# Side-chain substitutions in a minibinder against a tail assembly chaperone

Target, a tail assembly chaperone: MATSVYTVEEIVLQDGNEVTLKPLNIKNLRKFMKKFKELDGLKDDDQVVDFLIEVGQLCLSSLYKEYEDTEKFEDAVDMPTVHKIIEICGGVKLNDPELMAAAAAAMEQAGTS

Starting binder: SEKEFYKKMLKRLTRRFKKLSRRVKETKLFFLKNFFVRLIEELGDPELIRMYREAVEEMERNL

The two are predicted to dock like this:
């Protein structure tokens, strides 16, 4: 019998800590109701960057409380890592062709040779 | 109520969507489709799910 597959990924952060990323449960996901209001208010690209960093921290700190410290979080991640944290904690399936295409396009724009 | 909060936010997200930069549009759509969908589906309200679907379709048309 096939069951739903939840993506779980182990990564090593820039502070040397190994973390296991997994989709947030509903209790932690409800913390994001306020973020829906902030999403509504996004109007420019600078706000997008700040929003992504804030969401990434909320995701990681929901799993690892020590990252509630913003300085510790910002020392541990770069933007590709922030995107990875958001993707996995949000429950995005890694093999979804539409999302893989969008992620590849976004990375190509940010990292053009 | 929680479902009324989401209904209000879905209506607001589609307003003035066309005037936003592409990066802002993509961010709003990404979080709606991949993050907030899980909260919306968990509530199970048929009207909210219909409004969600219509909002996504409208945003995709104006991307």
């Amino acid at each position: 019998m096939a069951t739903s597959v939840y993506t779980v990924e182990e990564i090593v952060l820039q502070d040397g800590n190994e973390v296991t990323l997994k989709p947030l449960n509903i209790k932690n996901l409800r913390k994001f109701m306020k973020k829906f209001k902030e999403l509504d208010g996004l109007k420019d690209d600078d706000q997008v960057v700040d929003f992504l960093i804030e969401v990434g921290q909320l995701c990681l700190s929901s799993l690892y409380k020590e990252y509630e410290d913003t300085e510790k979080f910002e020392d541990a991640v770069d933007m590709p890592t922030v995107h990875k944290i958001i993707e996995i904690c949000g429950g995005v399936k890694l093999n979804d062709p539409e999302l893989m295409a969008a992620a590849a396009a976004a990375m190509e724009q940010a990292g053009t040779s | 109520s929680e479902k009324e909060f989401y209904k209000k936010m879905l209506k607001r997200l589609t307003r003035r969507f066309k005037k936003l930069s592409r990066r802002v549009k993509e961010t709003k759509l990404f979080f709606l489709k991949n993050f907030f969908v899980r909260l919306i589906e968990e509530l199970g309200d048929p009207e909210l799910i219909r409004m969600y679907r219509e909002a996504v379709e409208e945003m995709e048309r104006n991307l």

All structures and effects on binding described here are computational predictions, and none was measured.

## 1. Lys28 to Phe

Replacing Lys28 with Phe in the binder's second helix was predicted to be damaging. The lysine had hydrogen-bonded to the backbone of target Leu39, Asp40 and Leu42 while lying against both leucines. Phenylalanine cannot donate such bonds and kept only the Leu39 contact, which probably explains the loss. The starting design remained the incumbent.

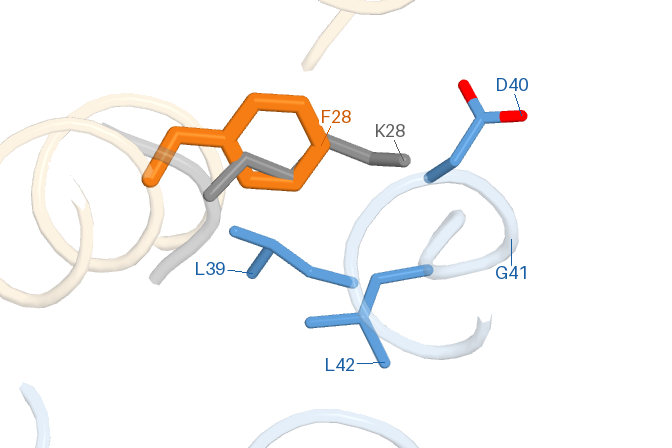
Lys28 to Phe beside target Leu39, Asp40 and Leu42, with the old side chain gray, the new one orange and target residues blue. The close-ups each come from a single predicted structure, whose polar contacts are dashed; the text goes by what most predictions agree on, which may be fewer bonds.

## 2. Phe35 to Tyr

Tyr in place of Phe35, also in the second helix, was predicted to be damaging and was discarded. Phenylalanine had nestled among target Leu29, Phe32, Cys59, Ile86 and Gly90. The binder shifted, and tyrosine reached only Phe32 and Gly90, suggesting that this largely nonpolar pocket accommodated an added hydroxyl poorly.

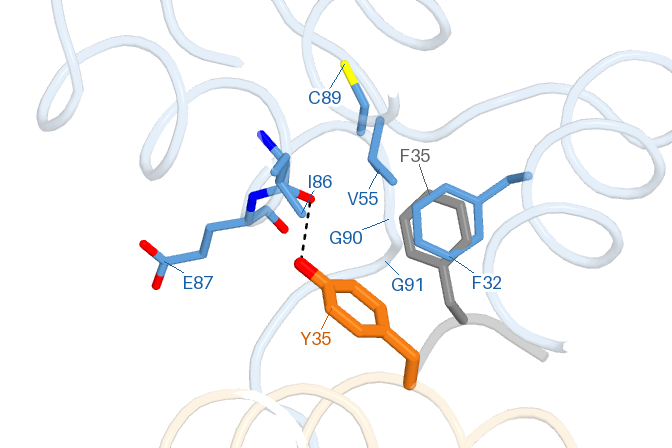
Phe35 to Tyr near target Phe32, Ile86 and Gly90.

## 3. Phe35 to Tyr and Phe36 to Arg

Combining Phe35 to Tyr with Phe36 to Arg was predicted to be damaging, so the incumbent stood. The binder moved, leaving Tyr35 against target Phe32 and Phe36. At binder position 36, phenylalanine had touched target Phe32, Phe36 and Leu39, whereas arginine found no stable partner. A charge seemed ill suited to that surface, although the tyrosine alone had already been damaging.

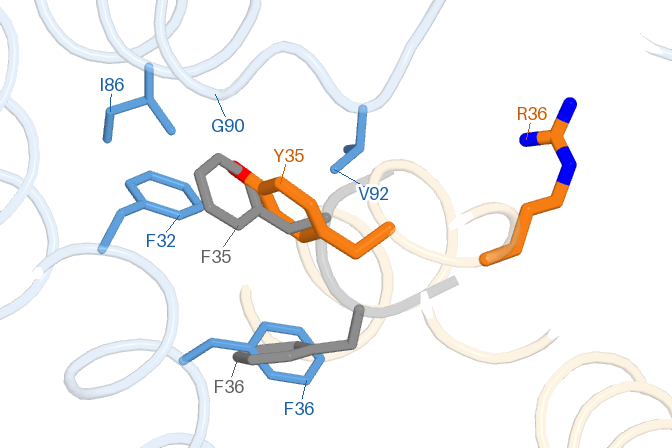
Phe35 to Tyr and Phe36 to Arg near target Phe32, Phe36 and Gly90.

## 4. Leu13 to Ile

The substitution of Leu13 to Ile, in the first helix, was predicted to be advantageous, and this variant became the incumbent. Leucine had contacted target Phe36, Leu39 and Asp40, while its isomer, which branches closer to the backbone, met only Leu39. The contacts did not explain the gain.

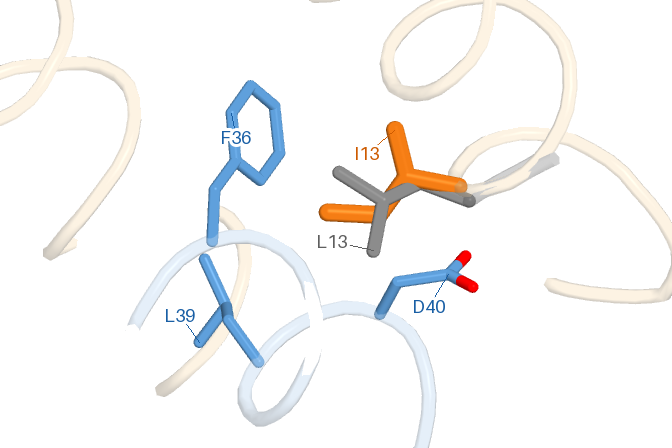
Leu13 to Ile beside target Phe36, Leu39 and Asp40.

## 5. Leu39 to Trp

Changing second-helix Leu39 to Trp was predicted to be damaging and was not retained. Tryptophan kept leucine's contacts with target Leu29 and Arg30 and added Met33. However, binder Glu2 and Phe5 lost their hold on that methionine, and Phe5 also left target Phe36. With these neighbours, the larger ring may have competed with the first helix for the same surface.

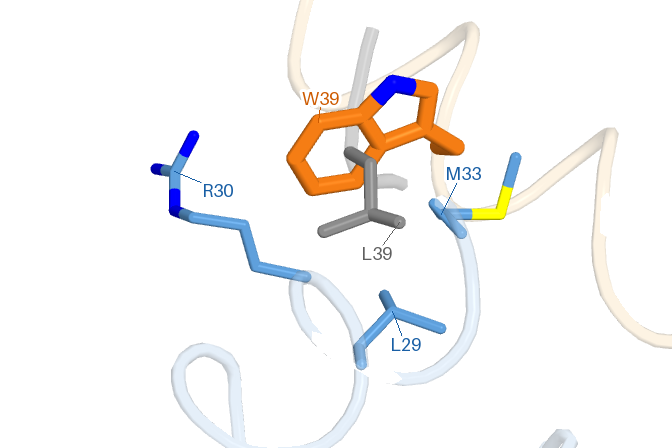
Leu39 to Trp beside target Leu29, Arg30 and Met33.

## 6. Arg23 to Phe and Phe36 to Met

Together, Arg23 to Phe and Phe36 to Met in the second helix were predicted to be advantageous, and both were carried forward. Arg23 had formed a salt bridge with target Asp45 and a hydrogen bond with Gln109. In a shifted pose, Phe23 lay against Asp45 and the nonpolar Val48, Val49 and Leu52. Binder Met36 touched only target Phe36, giving up Phe32, Lys35 and Leu39. Covering the valines was a plausible benefit, but neither substitution was tested alone.

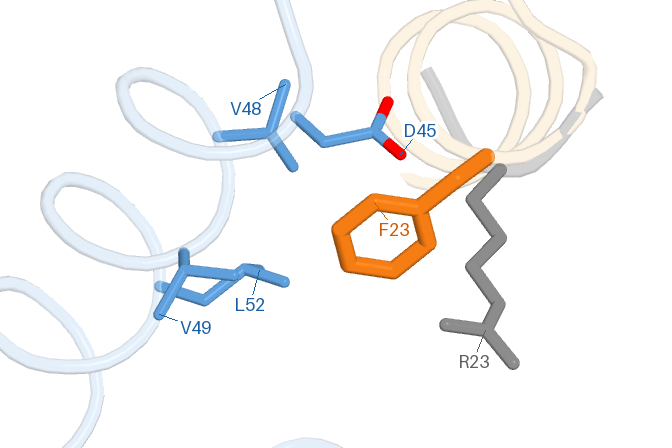
Arg23 to Phe beside target Asp45, Val48, Val49 and Leu52.

## 7. Phe30 to Arg and Leu43 to His

The second-helix pair Phe30 to Arg and Leu43 to His was predicted to be severely damaging and was dropped. Phe30 had only grazed target Ile86; with the binder repositioned, arginine reached Leu94 and Leu99 and paired with Asp96. His43 lost leucine's contact with target Glu108, and binder Ile13 and Thr27 left target Leu39 and Leu52. The new salt bridge apparently could not offset the disturbed packing.

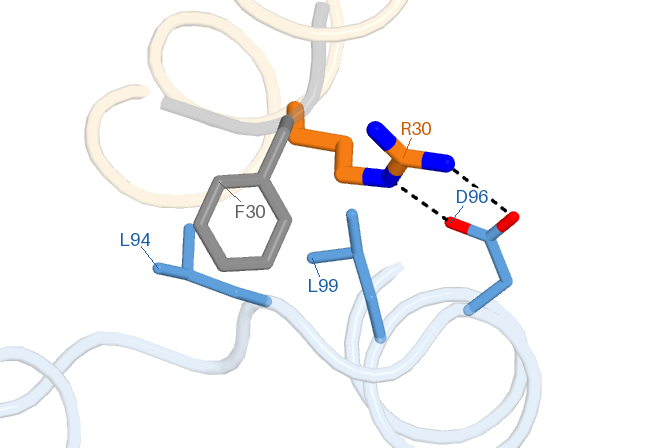
Phe30 to Arg near target Leu94, Asp96 and Leu99.

## 8. Phe5 to Glu, Phe31 to Val and Leu32 to Tyr

A variant carrying Phe5 to Glu, Phe31 to Val and Leu32 to Tyr was predicted to be severely damaging, leaving the incumbent in place. As the pose changed, first-helix Glu5 turned a packing contact with target Lys37 into a salt bridge, and second-helix Tyr32 leaned more firmly on target Leu39. Neighbouring Phe31 had filled a hydrophobic pocket of target Phe32, Phe36, Leu39, Phe51, Leu52, Val55 and Ile86, of which valine reached only Phe36, Leu39 and Phe51. Underfilling this pocket was a likely cause, though it was not isolated.

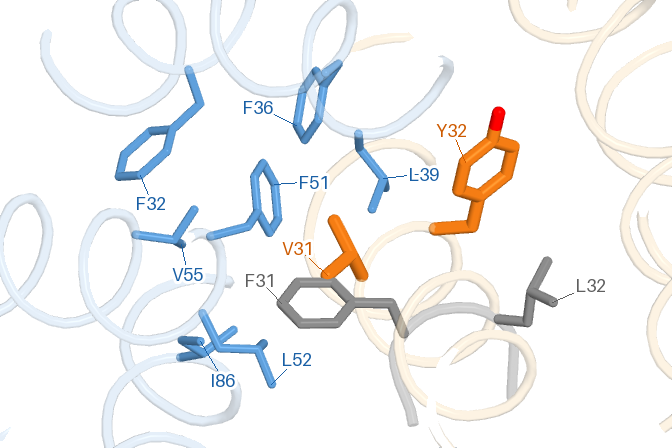
Phe31 to Val and Leu32 to Tyr near target Phe36, Leu39 and Phe51.

## 9. Phe35 to Trp and Leu39 to Phe

Severely damaging was the prediction for Phe35 to Trp with Leu39 to Phe, and neither was kept. Trp35 preserved contacts with target Phe32, Phe36 and Gly90 but lost Ile86, while binder position 39 traded target Phe36 for Met33. Like the tyrosine results, this hinted that position 35 had little room beyond phenylalanine, although Phe39 may also have contributed.

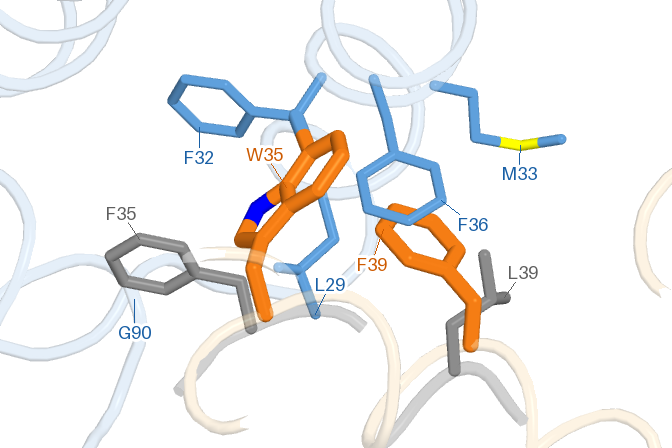
Phe35 to Trp and Leu39 to Phe near target Phe32, Met33 and Phe36.

## 10. Glu2 to Arg and Arg38 to Asn

Substituting Glu2 to Arg and Arg38 to Asn was predicted to be damaging, and the incumbent was unchanged. Charge reversal at the start of the first helix removed a salt bridge with target Lys37, leaving faint contacts with Ala104 and Glu108. In the second helix, Arg38 had rested on target Met100, while the shorter asparagine merely brushed it and Val92, Lys93 and Leu94. Either loss could have mattered.

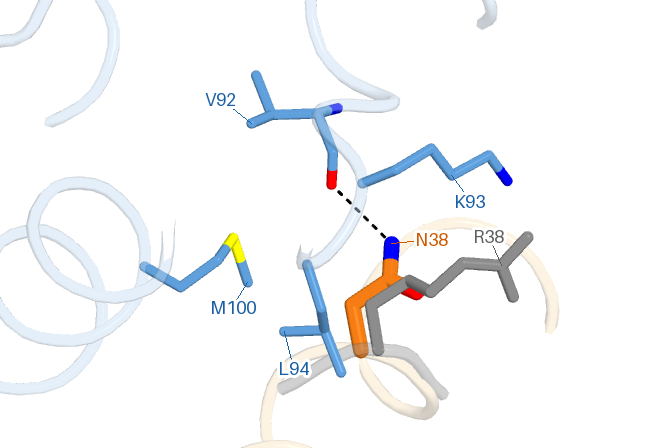
Arg38 to Asn near target Val92, Lys93, Leu94 and Met100.

## 11. Phe5 to Leu, Met9 to Phe and Leu39 to Trp

The combination of Phe5 to Leu, Met9 to Phe and Leu39 to Trp was predicted to be advantageous and became the incumbent. Position 5 moved from target Lys37 to Ala104 and Glu108, and position 9 kept Asp40 while exchanging target Leu39 for Met107. Binder Leu39 had touched only target Phe36, but tryptophan also reached Phe32, Met33, Leu94, Ala103 and Met107. Binder Glu2 and Tyr6 joined in on target Ala104.

The substitutions appeared to gather the target's alanine-rich C-terminal helix into the interface. Because Trp39 had been damaging in variant 5, its value probably depended on the pose and its neighbours.

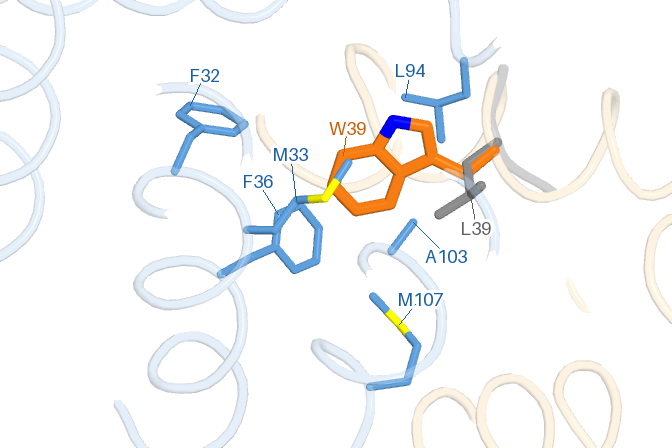
Leu39 to Trp among target Phe32, Met33, Phe36, Leu94, Ala103 and Met107.

## 12. Tyr6 to Val and Val24 to Trp

Tyr6 to Val with Val24 to Trp was predicted to be severely damaging and was set aside. First-helix Tyr6 had covered target Ala104 and Met107, and second-helix Val24 had sat against Asp44 and Val48. The variant could not be placed reliably, so lost coverage and crowding were only possible explanations.

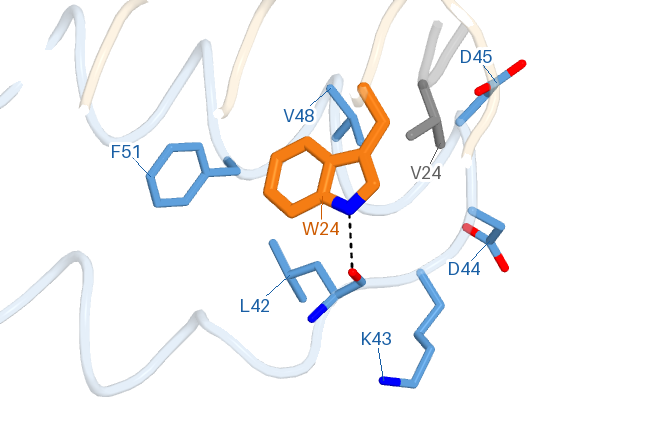
Val24 to Trp near target Asp44, Asp45 and Val48.

## 13. Phe9 to Leu

On its own, Phe9 to Leu was predicted to be severely damaging, and phenylalanine stayed. Leucine retained target Asp40 but lost Met107, while binder Glu2 and Leu5 came away from target Ala104. The aromatic ring therefore seemed to help hold the first helix against the target's C-terminal helix.

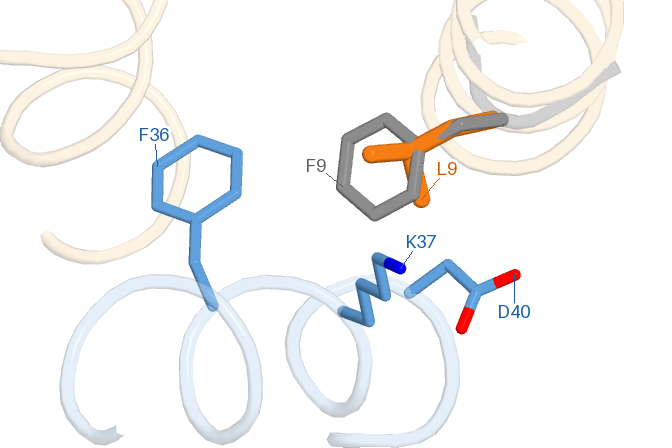
Phe9 to Leu near target Phe36, Lys37 and Asp40.

## 14. Phe9 to Asp, Phe31 to His and Leu43 to Tyr

Introducing Phe9 to Asp, Phe31 to His and Leu43 to Tyr was predicted to be severely damaging, and none was adopted. No dependable pose emerged. The original side chains had contacted target Asp40 and Met107, the hydrophobic pocket, and Met100, respectively. An acid beside Asp40 and a polar ring in the pocket were both plausible liabilities.

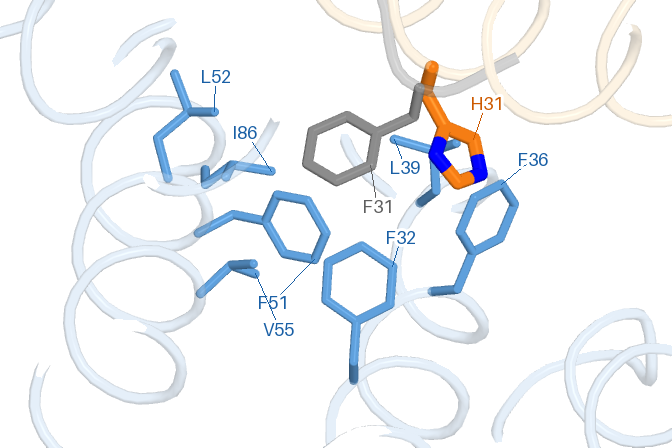
Phe31 to His, overlaid on the earlier pose, among target Phe32, Phe36, Leu39 and Phe51.

## 15. Phe9 to Arg

Arg in place of Phe9 was predicted to be severely damaging and was rejected. Although arginine could in principle pair with target Asp40, it left both that residue and Met107 and only skimmed Gly111. Binder Tyr6 also lost target Met107, again suggesting that ring packing at position 9 supported nearby contacts.

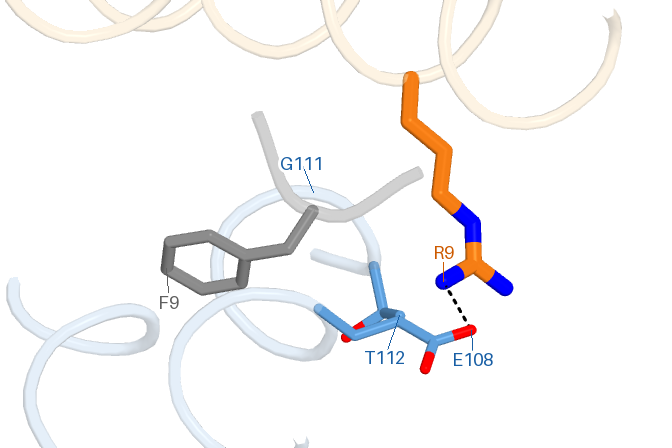
Phe9 to Arg near target Glu108, Gly111 and Thr112.

## 16. Phe30 to Glu

The prediction for Phe30 to Glu was severely damaging, so the incumbent held. In that design, the second-helix ring lay across target His83, Ile86 and Glu87, whereas glutamate scarcely reached His83. Loss of nonpolar coverage, perhaps with repulsion from Glu87, was the likely cause.

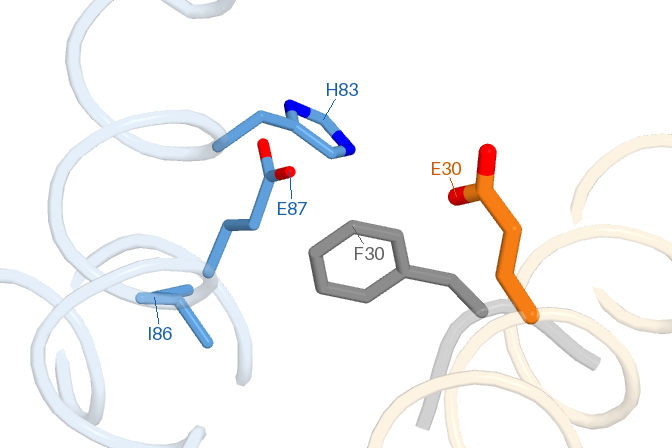
Phe30 to Glu beside target His83, Ile86 and Glu87.

## 17. Phe9 to Met and Leu43 to Glu

Returning Phe9 to Met while changing Leu43 to Glu was predicted to be severely damaging and was not carried forward. Met9 kept target Asp40 but missed Met107, and Glu43 lost leucine's contact with target Met100. The pose shifted, and the first helix left target Ala104 for Lys37. Both substitutions may have loosened the grip on the C-terminal helix.

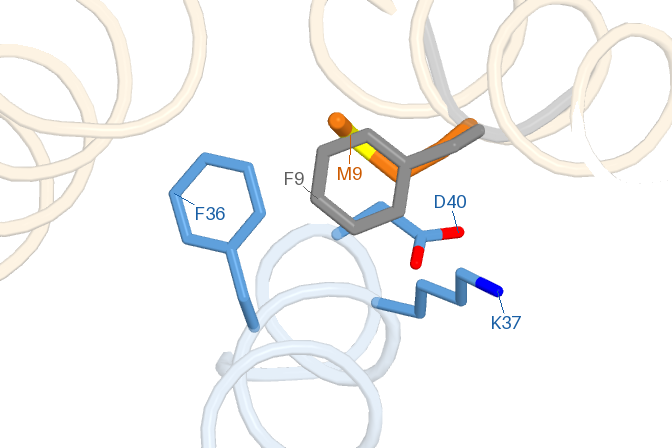
Phe9 to Met near target Phe36, Lys37 and Asp40.

## 18. Glu42 to Asp

Shortening second-helix Glu42 to Asp was predicted to be damaging, and glutamate was retained. It had rested against target Met100, which aspartate hardly reached. Since the charge was unchanged, side-chain length probably made the difference.

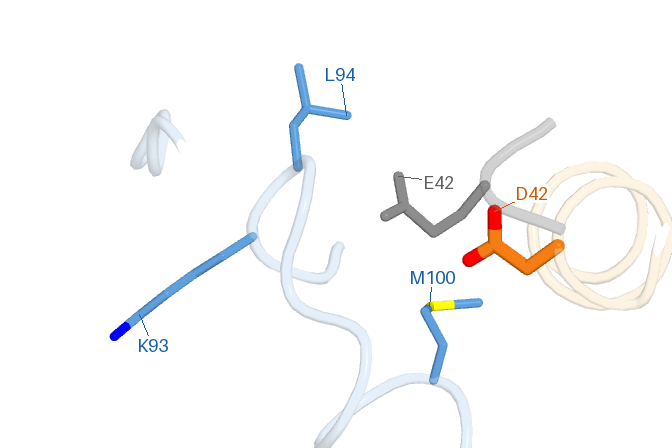
Glu42 to Asp near target Lys93, Leu94 and Met100.

## 19. Arg12 to Phe

Exchanging first-helix Arg12 for Phe was predicted to be severely damaging, and the variant was discarded. Arginine had formed a salt bridge with target Asp40, hydrogen-bonded to the Met107 backbone and touched Gln109. Phenylalanine kept only a marginal contact with Asp40, apparently removing a polar link between separate parts of the target.

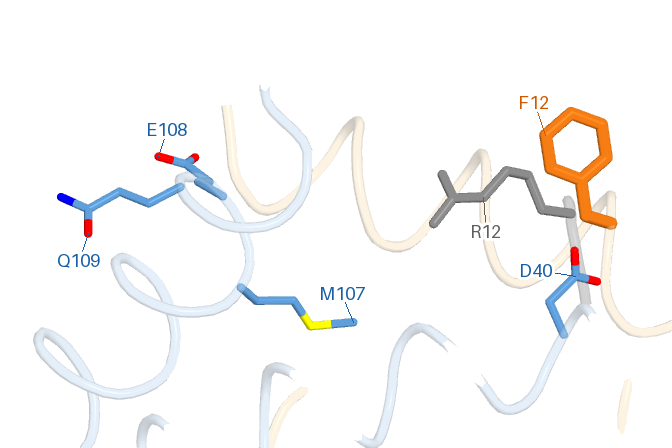
Arg12 to Phe near target Asp40, Met107 and Gln109.

## Final design and target preferences

Variant 11 was the best overall, with a confidently modelled interface and a large predicted advantage over the start. It carried Phe5 to Leu, Met9 to Phe, Leu13 to Ile, Arg23 to Phe, Phe36 to Met and Leu39 to Trp.

Final binder: SEKELYKKFLKRITRRFKKLSRFVKETKLFFLKNFMVRWIEELGDPELIRMYREAVEEMERNL

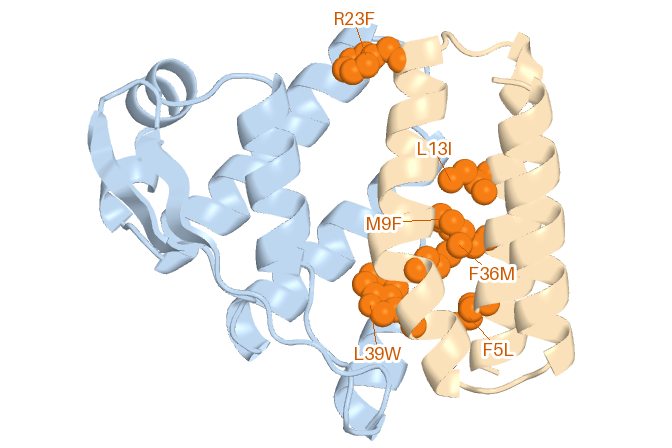
The final complex, with the target pale blue, the binder pale orange and side chains that differ from the start as orange spheres.

The predictions favored an aromatic core on the binder's second helix: Phe31 in the pocket around target Leu39 and Phe51, Phe35 between target Phe32 and Gly90, and Phe30 over Ile86. Phe23 on target Val48 and Val49 and Trp39 between target Phe36 and Met107 extended this core, though each succeeded only alongside other substitutions.

Against the target's C-terminal helix, the predictions favored Phe9 on Met107, accompanied by Leu5 and Tyr6, and the reach of Glu42 toward Met100. They also favored long, basic side chains at two binder positions: Lys28 for the backbone around target Asp40, and Arg12 for that residue's carboxylate and the Met107 backbone.

The changes predicted to be worth avoiding were aromatic replacements for those basic residues, nonaromatic side chains at position 9, charge at position 30, rings larger than phenylalanine at position 35 and, on evidence from combined substitutions only, small or polar residues at position 31.